The target is a peptidoglycan-binding domain-containing protein from Clostridioides difficile.

Target sequence: IIRYKKGYVFEVTGPKSYTLNVSNTVVGYNRVESGNPVHLVQLLCRTLDGSSIDDDSEFGPATYNAVKSLQGRLGLTRDGIVGRSHLASCRRALLEKRLSH

Starting binder sequence: SNKAALKRILRLVERLSTNEAFLDEARDALFEILYAVEDGQADKTLVHEIVDEKTGKTLTIELVNGRVSSRV

All structures and binding changes described here are a model's predictions, not experimental observations.

The first variant, Y35S in the binder's second helix, is predicted to impair binding. The tyrosine packs against target R3 and hydrogen-bonds to the backbone of target Y4. Serine, probably too short to reach either, only grazes target R98.

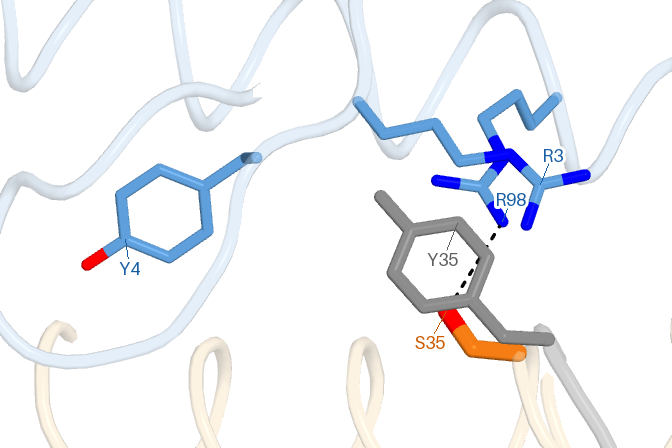
Y35S beside target R3, Y4 and R98, with the old side chain in gray, the new one in orange and target residues in blue. Only one of the repeated predictions is pictured each time, with dashes for its possible hydrogen bonds; a bond that most other predictions lack is treated as absent in the text.

Y35L is also predicted to impair binding. Leucine still packs against target R3, but its side chain cannot hydrogen-bond to the Y4 backbone, and binder E38 loses its salt bridge to R3. Packing alone seems insufficient here, and the starting design remains the baseline.

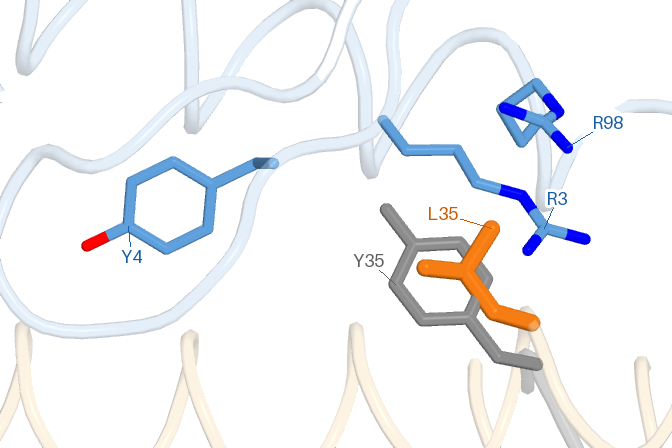
Y35L with target R3, Y4 and R98.

With L30K, in the second helix, predicted binding is severely impaired. The leucine rests against target L95, whereas the lysine variant cannot be placed on the target with confidence. A likely reason is that it puts a positive charge into a hydrophobic contact on an already arginine-rich surface.

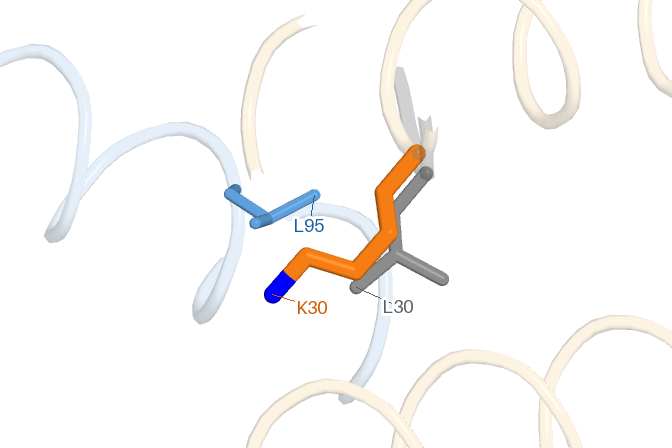
L30K with target L95.

L6F, in the first helix, is predicted to impair binding. L6 packs against target L99, and the ring may fit that space poorly. The variant's position on the target is uncertain, however, so no new contacts are available to test that idea.

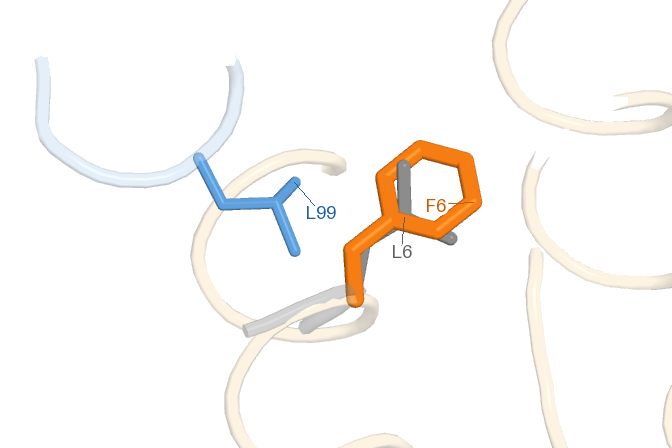
L6F with target L99.

Making L34F in the second helix impairs predicted binding. Phenylalanine touches the same target residues as leucine, R98 and L99. Binder D24 and D28 gain some packing, while the salt bridge from binder E38 to target R3 disappears. The extra bulk may shift its neighbours, though the contacts give no clear explanation.

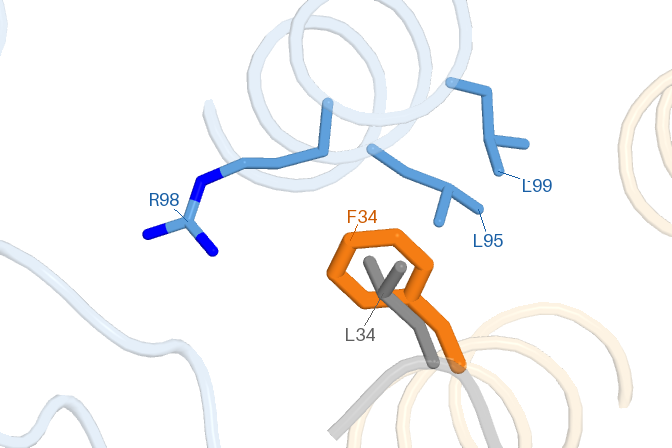
L34F with target L95, R98 and L99.

For D39N, the model predicts a large impairment. The aspartate forms a salt bridge with target R3, and with asparagine there is no reliable model of the complex. Since the two side chains are nearly the same size, the negative charge is probably what matters.

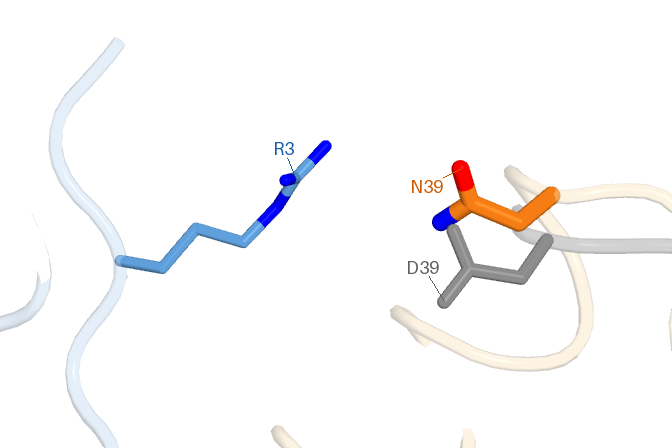
D39N with target R3.

L10F, in the first helix, is predicted to improve binding. Leucine contacts target L95 and L99; phenylalanine keeps both and extends to R92 and E96, apparently covering more of the target helix. Binder E14 also trades an unfavourable approach to target E96 for a salt bridge with R92, and binder K3 now packs against target L99. This variant becomes the baseline.

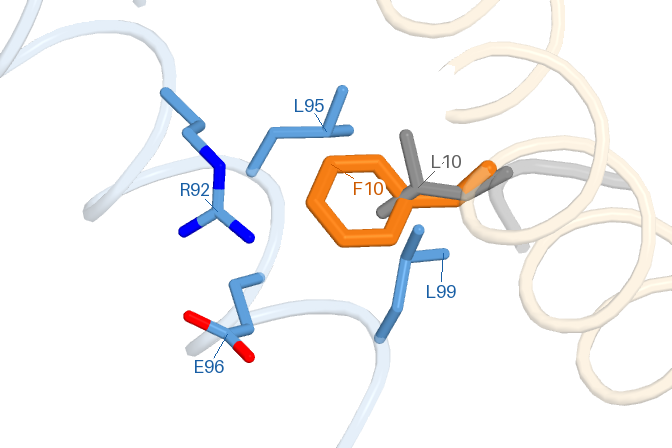
L10F with target R92, L95, E96 and L99.

On that background, Y35N is predicted to improve binding greatly. Asparagine preserves the tyrosine's packing on target R3 and its hydrogen bond to the Y4 backbone, and although it no longer packs on Y4, it adds hydrogen bonds to R3 and R98. An amide both donates and accepts hydrogen bonds, which may let it link these groups as serine and leucine cannot. Further along, binder D24 gains a hydrogen bond to target Y8, and binder D28 to the backbone of target G7, suggesting that the helix sits more snugly. Y35N joins L10F in the baseline.

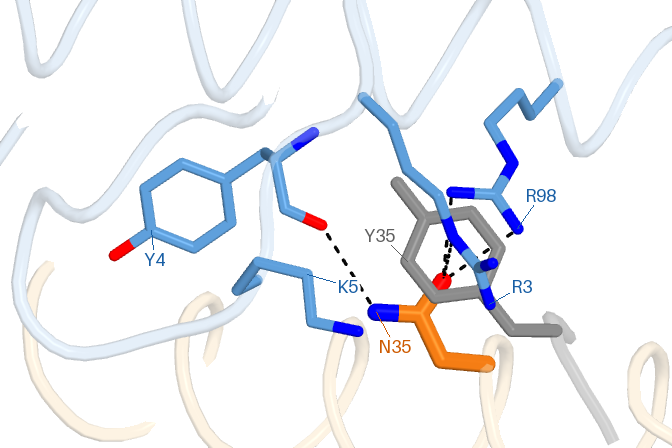
Y35N with target R3, Y4, K5 and R98.

L12I leaves predicted binding essentially unchanged. Neither side chain at this first-helix position makes lasting contact with the target, and the baseline keeps its leucine.

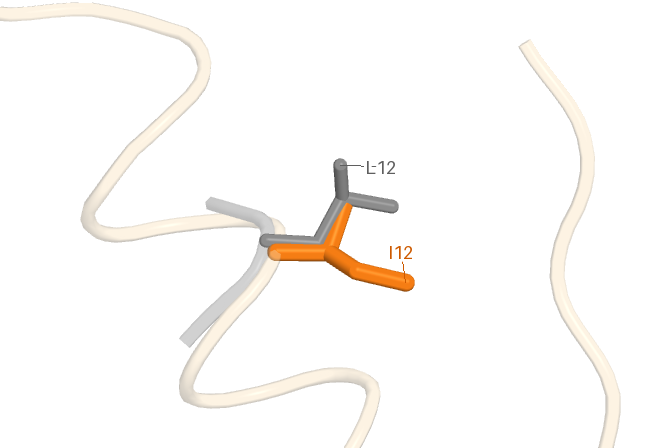
L12I, with no target residue close enough to be drawn.

F31T, in the second helix, is predicted to impair binding sharply. The phenylalanine lies between target Y4 and the helical residues R91, L94, L95 and R98, packing against them all. Threonine reaches only Y4 and K5, and the hydrogen bonds from binder D24 to target Y8 and from binder D28 to target G7 are lost too. The ring looks like a central anchor that also positions its neighbours.

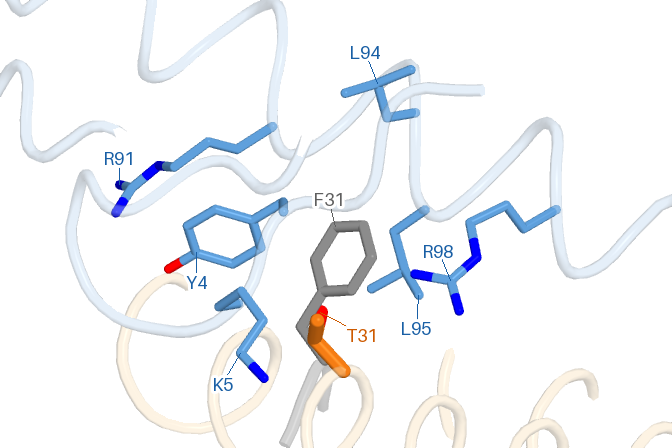
F31T with target Y4, K5, R91, L94, L95 and R98.

The model predicts that D24L, earlier in the same helix, impairs binding. In the baseline, the aspartate forms salt bridges with target R84 and R91 and a hydrogen bond with Y8. Leucine packs against Y8 and R91 but offers none of those polar interactions, so a site flanked by arginines appears to prefer a carboxylate.

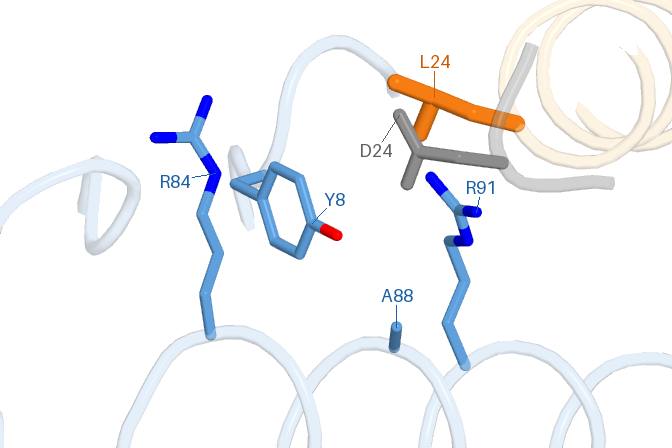
D24L with target Y8, R84, A88 and R91.

N35E brings a large predicted impairment of binding. Glutamate makes salt bridges with target R3 and K5, but gives up the asparagine's hydrogen bonds to R98 and the Y4 backbone, and binder E32 loses its salt bridge to target K6. Serine, leucine and glutamate all miss that backbone bond, while tyrosine and asparagine make it. It therefore seems to matter more here than complementary charge.

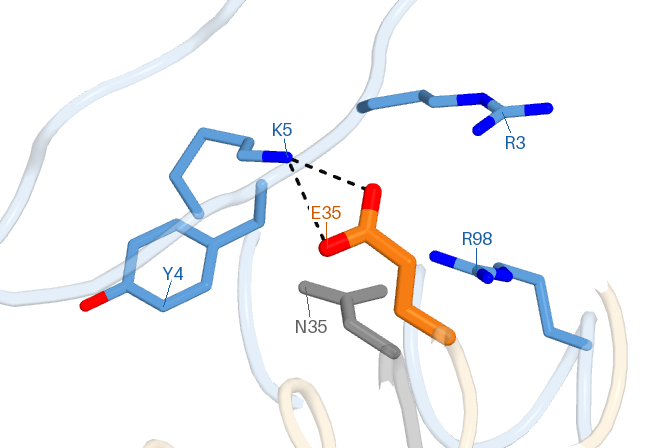
N35E with target R3, Y4, K5 and R98.

R27Y, in the second helix, is predicted to improve binding. The arginine packs against target R92 and L95, which brings its positive charge close to that of R92. Tyrosine keeps the L95 contact and packs against R91 instead, and binder E14 now packs on R92. Relief of the repulsion, along with the ring's packing, plausibly outweighs the salt bridges lost from binder D28 to target R91 and from binder E32 to target K6. The mutation is carried into the baseline.

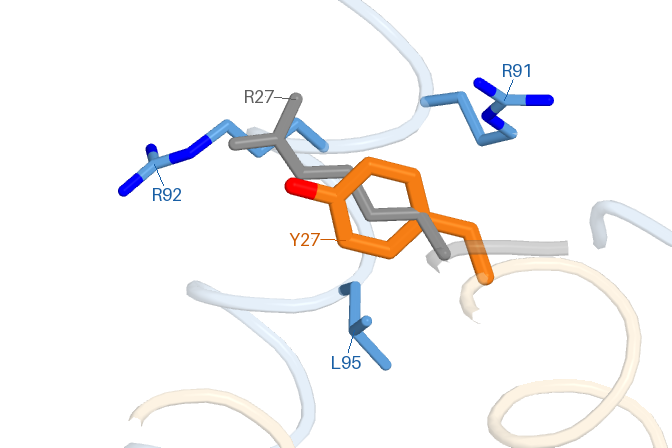
R27Y with target R91, R92 and L95.

E38I, further along that helix, has no appreciable effect on predicted binding. Glutamate forms a salt bridge with target R98, whereas isoleucine merely brushes R3. Binder N35 also loses its hydrogen bond to R98, and packing on target L99 passes from binder L34 to L6. The contacts do not explain why these losses cost so little. The baseline retains E38.

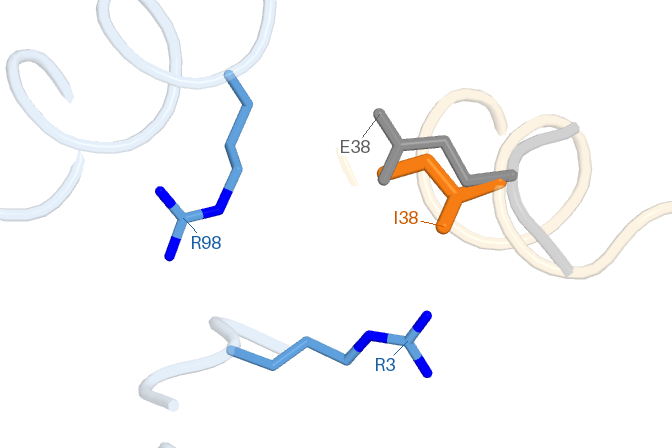
E38I with target R3 and R98.

L30Y is predicted to impair binding. Tyrosine packs against target L95 as leucine does, but binder F31 loses contact with target L94, and binder L34 with target L99, even as binder E38 regains its salt bridge to target R3. The larger ring may hold the helices slightly apart. Together with the lysine result, this suggests that position 30 suits a modest, nonpolar side chain.

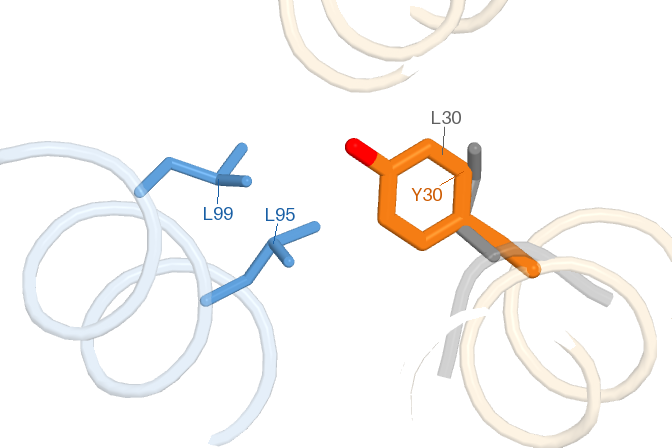
L30Y with target L95 and L99.

With A21S, predicted binding stays about the same. Neither alanine nor serine at this second-helix position engages the target consistently, and the mutation is not kept.

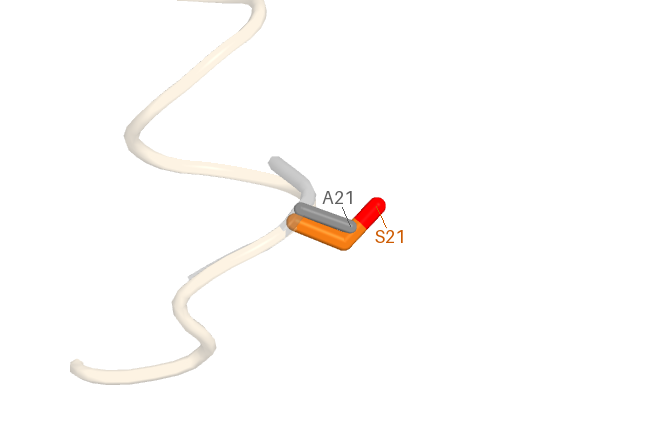
A21S, with no target residue near enough to be shown.

The best design overall carries L10F, R27Y and Y35N. It is predicted to bind much better than the starting design, and its interface is modelled with confidence.

Final binder sequence: SNKAALKRIFRLVERLSTNEAFLDEAYDALFEILNAVEDGQADKTLVHEIVDEKTGKTLTIELVNGRVSSRV

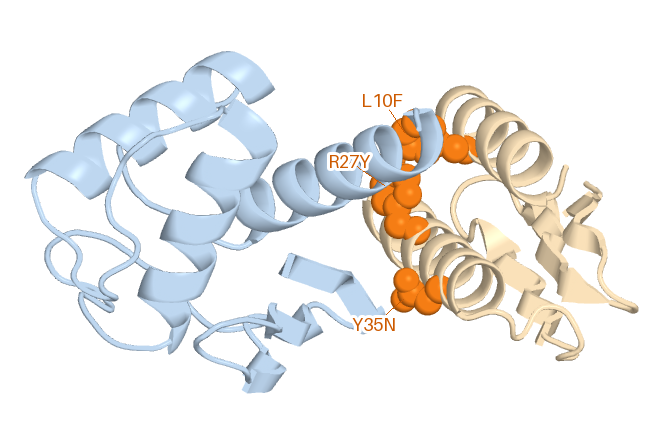
The whole final complex, with the target in pale blue, the binder in pale orange and the side chains that differ from the start as orange spheres.

The predictions favor a binder that covers the hydrophobic patch at target L94, L95 and L99 with side chains of well-matched size. Aromatic rings suit binder positions 10, 27 and 31, with F31 spanning the gap between target Y4 and the helix. Leucine is preferred to the rings tried at binder positions 6, 30 and 34.

Around that core, the predictions favor carboxylates at binder position 24, facing target R84 and R91, and position 39, facing target R3. The salt bridge from binder E38 appears dispensable, and positions 12 and 21, away from the interface, tolerate conservative changes. Position 35 does best with a compact, neutral amide that hydrogen-bonds to target R3, R98 and the Y4 backbone.

The changes to avoid, by these predictions, are shrinking F31, removing the charge at 24 or 39, placing a positive charge against target L95 or beside R92, and giving up the backbone hydrogen bond at 35, even in exchange for salt bridges.